# Interface replacements in a minibinder against a Rhodopseudomonas DUF1488 protein

The starting design was a helical minibinder of 67 residues, modelled with its first and second helices against a DUF1488 domain-containing protein from Rhodopseudomonas. All structures and outcomes here were computed, so they are plausible predictions that no measurement has confirmed.

Target sequence: MTFTSGKFRGYDGDRSVVLFSMMDDYTEVPCAISSDAMDFLDGAKRTPAAQREQQFMRLRASIEQRAEHKFVHAELEGNPAGVILRSIDFR

Starting design: VRLIERLQRLNQAIWERRAAELKRQQDEAEARGDQAGVDAALEERRRLTRLALAIYKILQNLKDALQ

The site centred on the target loop from A74 to A81 and the helix end just before it. From binder helix 1, Q12 hydrogen-bonded to the backbone of target G78 and lay against N79, while W15 rested on target L76 and A81.

On binder helix 2, L42 met target H73 and T49 met target L76. Binder R45 and R46 hydrogen-bonded to the target backbone at A74 and V72 respectively, with R46 also touching target M1 and F71. Further along, R50 formed a salt bridge with target D24, L53 lay across target strand residues T27, V29 and P30, and Y56 leaned on target P80.

Each mutant was compared with the parent sequence, meaning the best design at that point. All replacements were in the binder.

## 1. A52→Y

The A52→Y mutant outperformed the starting design in silico and became the parent sequence. Alanine at this helix 2 position had made no lasting contact, whereas tyrosine reached target A81, lying against it and hydrogen-bonding to its backbone. That added hold on the loop probably explained the gain. Binder L53 also traded target P30 for F71, and binder R46 left target M1.

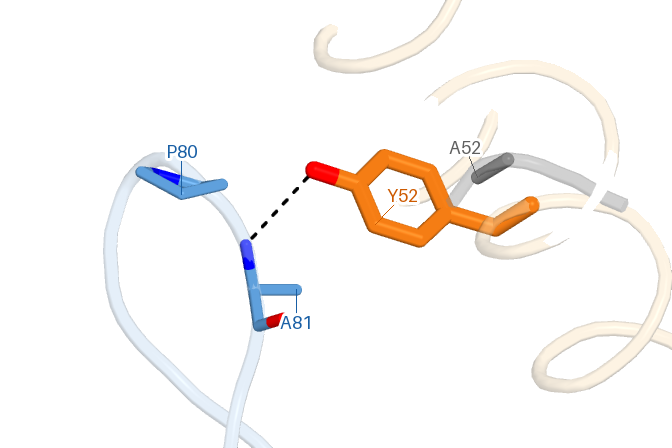
A52→Y beside target P80 and A81, with the old side chain in gray, the new one in orange and target residues in blue. Throughout, dashed lines are the polar contacts of just the one model drawn; the text goes by what most predictions agree on, which may be fewer bonds.

## 2. W15→I

Replacing W15 with isoleucine had a strongly negative predicted effect. The tryptophan had covered target L76 and A81, and without it the binder could not be placed reliably. A short, branched side chain presumably could not substitute for a broad aromatic face.

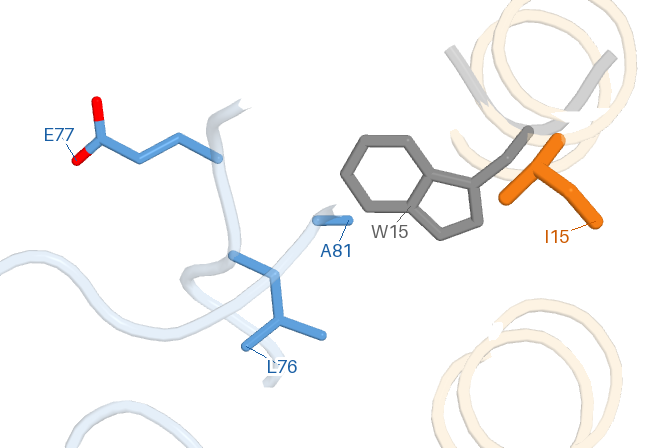
W15→I near target L76, E77 and A81.

## 3. L42→M

With L42→M, the design underperformed by a wide margin in silico. Leucine had sat against target H73, but methionine only grazed V72 and H73. Although binder R50 drew closer to target D24, the flexible methionine seemed a poorer fit for the helix end than compact, branched leucine.

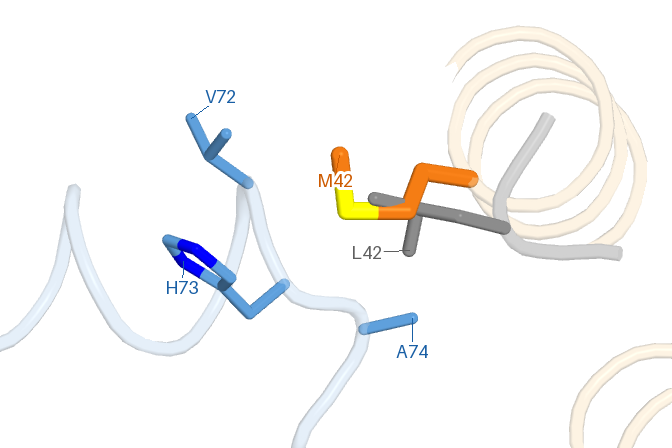
L42→M alongside target V72, H73 and A74.

## 4. Y52→T

The predicted effect of Y52→T was sharply negative. Threonine lost both the packing and the backbone hydrogen bond at target A81, and binder R46 and L53 reversed the contact changes seen in mutant 1. Its hydroxyl probably sat too close to the binder helix to reach the loop.

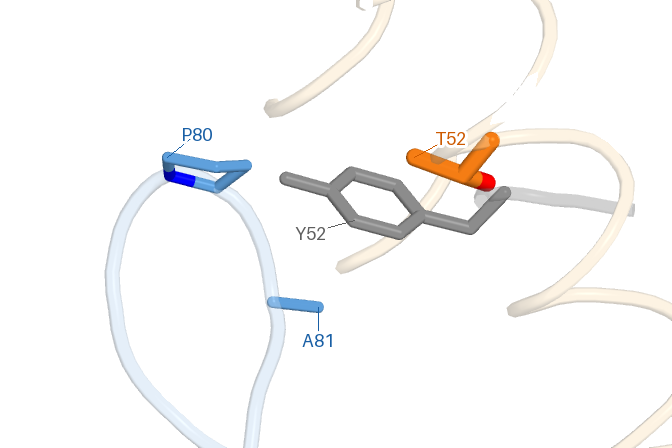
Y52→T with target P80 and A81.

## 5. W15→Y and T49→N

Together, W15→Y and T49→N had a positive predicted effect, and both entered the parent sequence. Y15 kept tryptophan's contact with target A81 but not L76. N49 touched target L76, where threonine in the parent had touched both F71 and L76. These reduced contacts did not explain the gain, and this mutant alone could not assign it to either replacement.

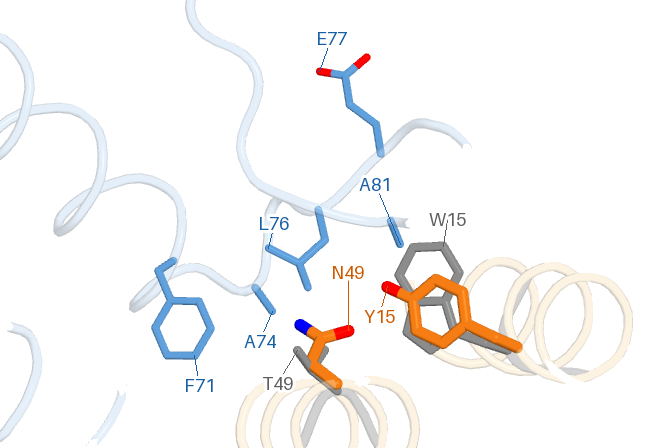
W15→Y and T49→N among target F71, A74, L76, E77 and A81.

## 6. R50→A

R50→A was about neutral in silico and was not carried forward. The salt bridge to target D24 disappeared, while binder L53 picked up target T27. The charge pair may have contributed little, as is common for salt bridges exposed to water.

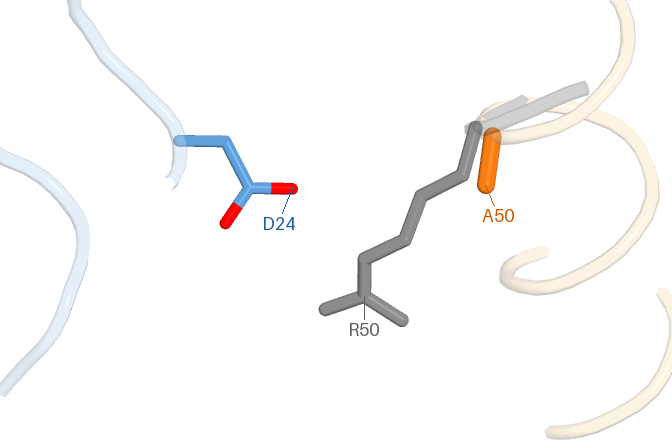
R50→A opposite target D24.

## 7. Y52→L

The Y52→L mutant heavily underperformed the parent sequence in silico. Leucine still lay against target A81 but could not hydrogen-bond to its backbone. Taken with the threonine result, this suggested that position 52 needed both length and a polar tip.

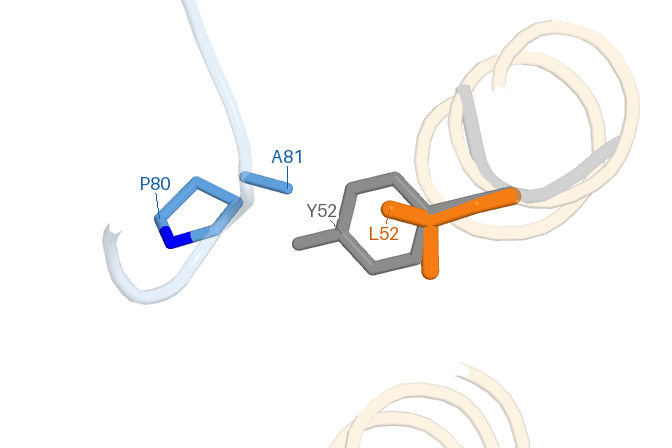
Y52→L next to target P80 and A81.

## 8. L53→D

L53→D had a large negative predicted effect. Leucine had rested on target V29, whereas aspartate formed a salt bridge with target R58 in a different binding arrangement. A charge was probably poorly tolerated against the nonpolar valine, and the new ion pair did not compensate.

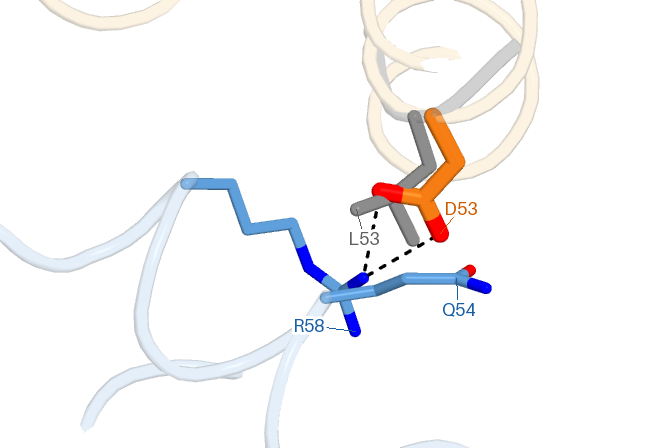
L53→D with target Q54 and R58, the old binder superimposed on the new pose.

## 9. L42→Q and R45→K

The mutant carrying L42→Q and R45→K underperformed in silico. Q42 lost touch with target H73, and K45 lay against target H73 and A74 without arginine's hydrogen bond to the backbone.

The binder also shifted. Its Y15 left target A81 to hydrogen-bond with the backbone of A74 and L76, and its Q12 let go of target G78 and N79. The new bonds apparently did not repay the losses, though either replacement could have been responsible.

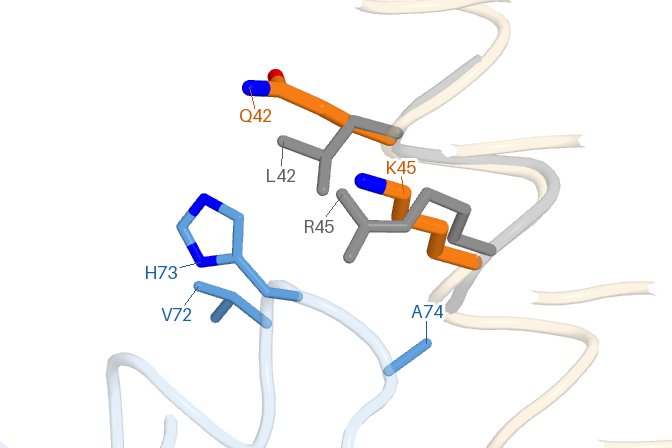
L42→Q and R45→K near target V72, H73 and A74, with the old binder overlaid on the new pose.

## 10. N49→D

For N49→D, the predicted effect was strongly negative. Asparagine had touched target L76, and the mutant gave no dependable model of the complex. Since the two side chains are nearly the same size, the likely problem was a negative charge beside the target's nonpolar L76 and acidic E75.

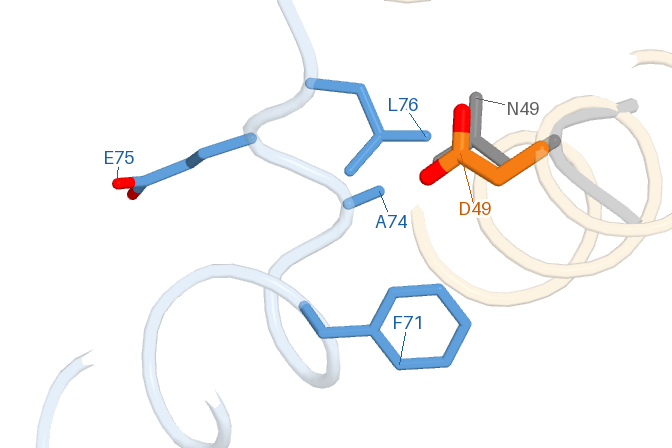
N49→D overlaid on the parent's pose, with target F71, A74, E75 and L76.

## 11. Y15→F and L53→K

Combining Y15→F with L53→K made the design underperform severely in silico. The parent's Y15 had met target A81 and its L53 had met target V29, but the mutant's placement was uncertain. Another charge at position 53 was a plausible cause, although loss of the tyrosine hydroxyl could not be excluded.

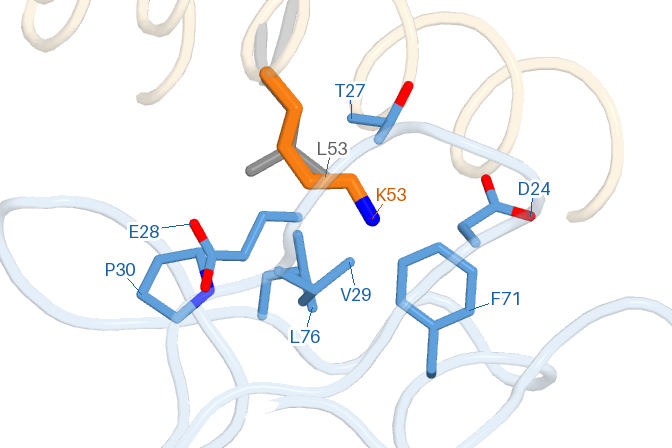
L53→K superimposed on the parent's pose, near target T27, V29, P30, F71 and L76.

## 12. Y56→N

Y56→N was deeply negative in its predicted effect. Tyrosine had leaned on target P80, and with asparagine no reliable binding arrangement emerged. Aromatic rings often stack well on proline, and a small amide probably offered too little surface to do the same.

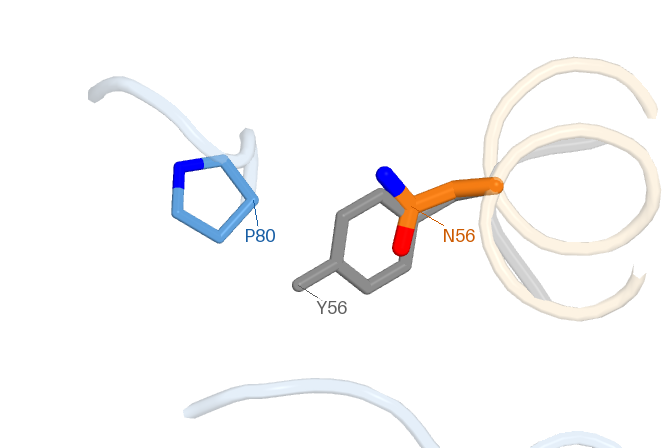
Y56→N placed on the parent's pose beside target P80.

## 13. Q12→F

The Q12→F mutant performed about level with the parent sequence in silico, so glutamine stayed. Phenylalanine lay against target G78 and N79, giving up the hydrogen bond to the G78 backbone. The extra packing may have offset that loss, or the bond may have mattered little.

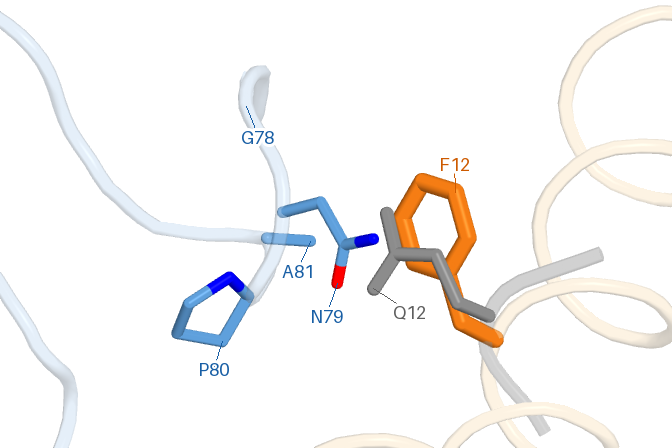
Q12→F along the target loop from G78 to A81.

## 14. Y15→W

With Y15→W, the mutant outperformed in silico and became the parent sequence. The restored tryptophan covered target L76 as well as A81, probably because its larger ring system spanned more of the loop.

This design differed from mutant 1 only in having N49. The gain in mutant 5 could therefore be traced to T49→N, which had apparently outweighed a cost from W15→Y.

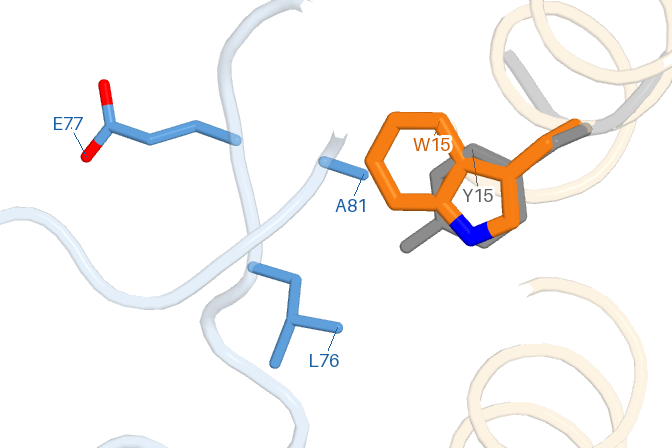
Y15→W beside target L76, E77 and A81.

## 15. N49→R

Replacing N49 with arginine had a large negative predicted effect. Where asparagine had fitted against target L76, arginine left the binder without a trustworthy placement. Both charges had now fared badly here, suggesting a site suited to neutral residues, and arginine's bulk may have added to the problem.

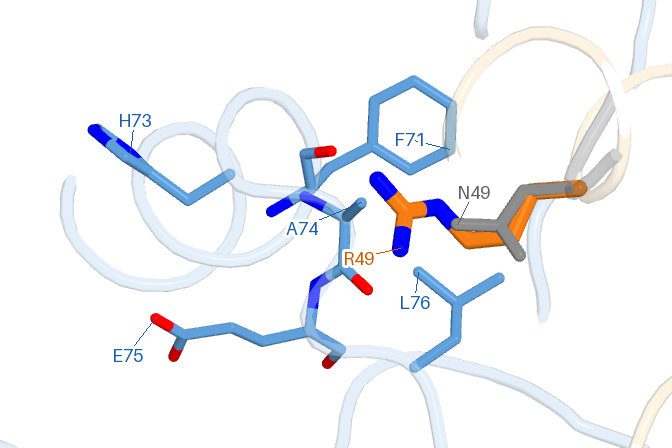
N49→R overlaid on the parent's pose, among target F71, H73, A74, E75 and L76.

## 16. R45→T

The R45→T mutant greatly underperformed in silico. Threonine still touched target A74 but made no hydrogen bond to its backbone, and binder R50 lost its salt bridge to target D24. Because that bridge had been dispensable in mutant 6, the missing backbone bond was the likelier cause.

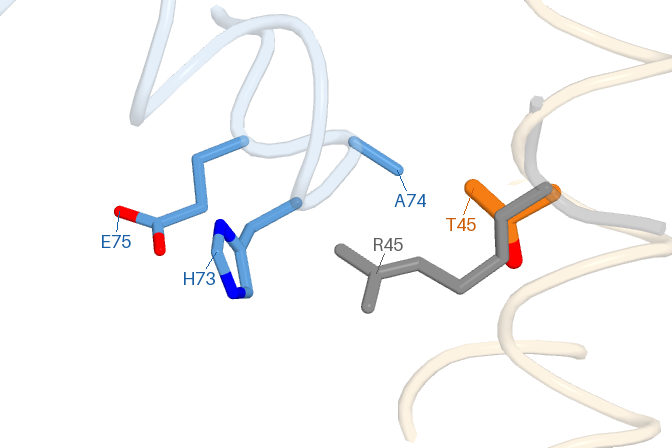
R45→T facing target H73, A74 and E75.

## 17. W15→M and N49→Y

The joint predicted effect of W15→M and N49→Y was strongly negative. Methionine only brushed target A81, where tryptophan had covered L76 and A81. Y49 reached target V29, F71, L76 and A81 and hydrogen-bonded to the A81 backbone.

The binder shifted, moving the hydrogen bond of its R45 from target A74 to V72 and bringing its R46 to target T2 and D24. Binder Q12 came off target N79, and binder L42 came off target H73. The tyrosine's extensive contacts thus came with losses elsewhere, and the effects of the two replacements could not be separated.

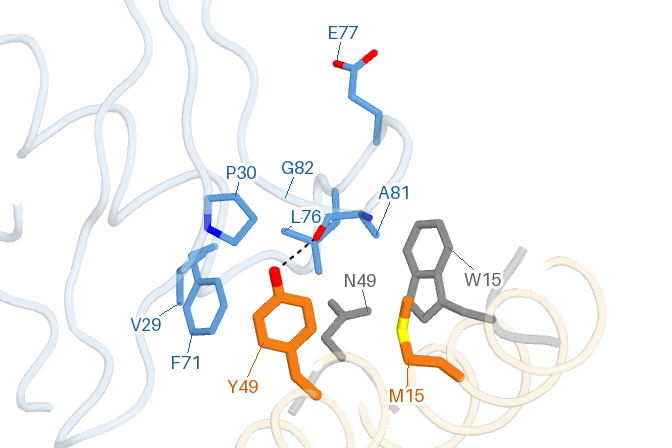
W15→M and N49→Y amid target residues including V29, F71, L76 and A81.

## 18. Q12→M and R45→K

Pairing Q12→M with R45→K gave a mutant that underperformed in silico. M12 lay along target N79, P80 and A81 without bonding to G78, and K45 touched target A74 without bonding to its backbone. Position 12 had already tolerated a nonpolar residue, so lysine was the more likely cause, though it was never tested alone.

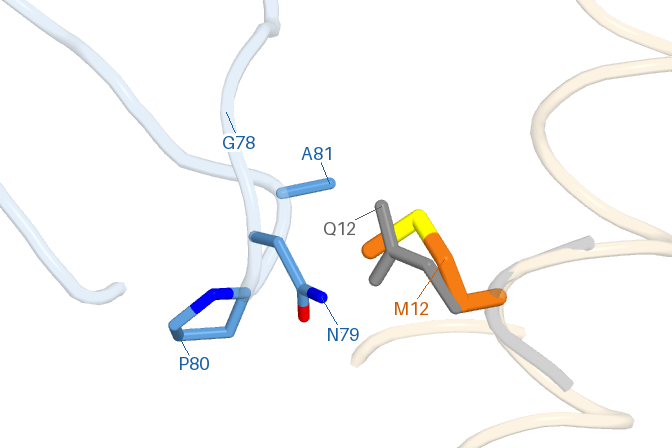
Q12→M beside target G78, N79, P80 and A81.

## 19. K57→F

K57→F had an essentially neutral predicted effect and was not kept. Lysine, on helix 2, had hydrogen-bonded to the backbone of target Y26, whereas phenylalanine rested on target E28 and P30. The polar and nonpolar contacts appeared to be of similar value.

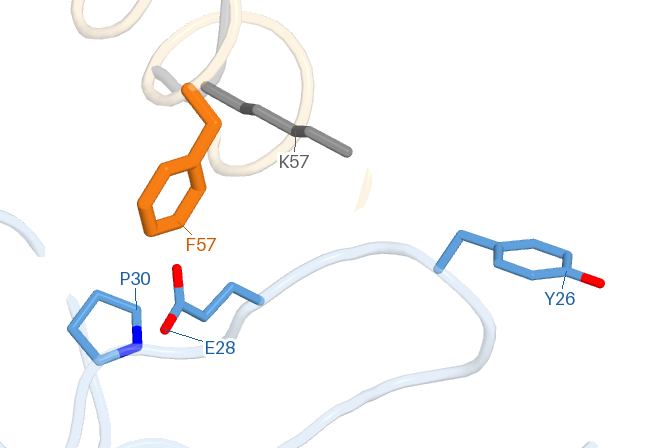
K57→F near target Y26, E28 and P30.

## The final design

Mutant 14 was the best design overall and far outperformed the starting design in silico. It carried T49→N and A52→Y, with W15 back as it began, and its interface was modelled with confidence.

Final design: VRLIERLQRLNQAIWERRAAELKRQQDEAEARGDQAGVDAALEERRRLNRLYLAIYKILQNLKDALQ

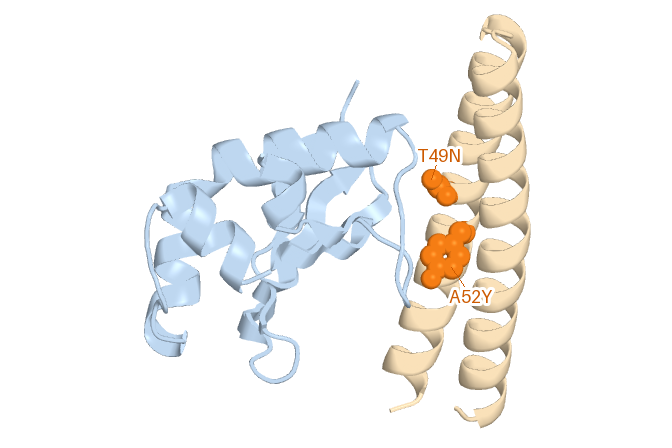
The whole final complex, with the target in pale blue, the binder in pale orange and the side chains from T49→N and A52→Y as orange spheres.

## What this target wants from a binder

The predictions favored aromatic side chains around the target's A74 to A81 loop. Binder position 15 did best with tryptophan spanning target L76 and A81, position 52 with tyrosine reaching the backbone of target A81, and position 56 with tyrosine against target P80. They also favored arginine at binder position 45, bonded to the backbone of target A74, and a small, neutral asparagine at 49, although the contacts did not reveal why it beat threonine. Leucine was preferred at binder positions 42 and 53, against target H73 and V29.

Binder positions 12, 50 and 57 each accepted a very different side chain with little predicted change. The replacements to avoid, according to the models, were those that put a charge at 49 or 53, removed the aromatic ring at 15, 52 or 56, loosened the fit at 42, or gave up the hydrogen bonds from 45 and 52 to the target backbone.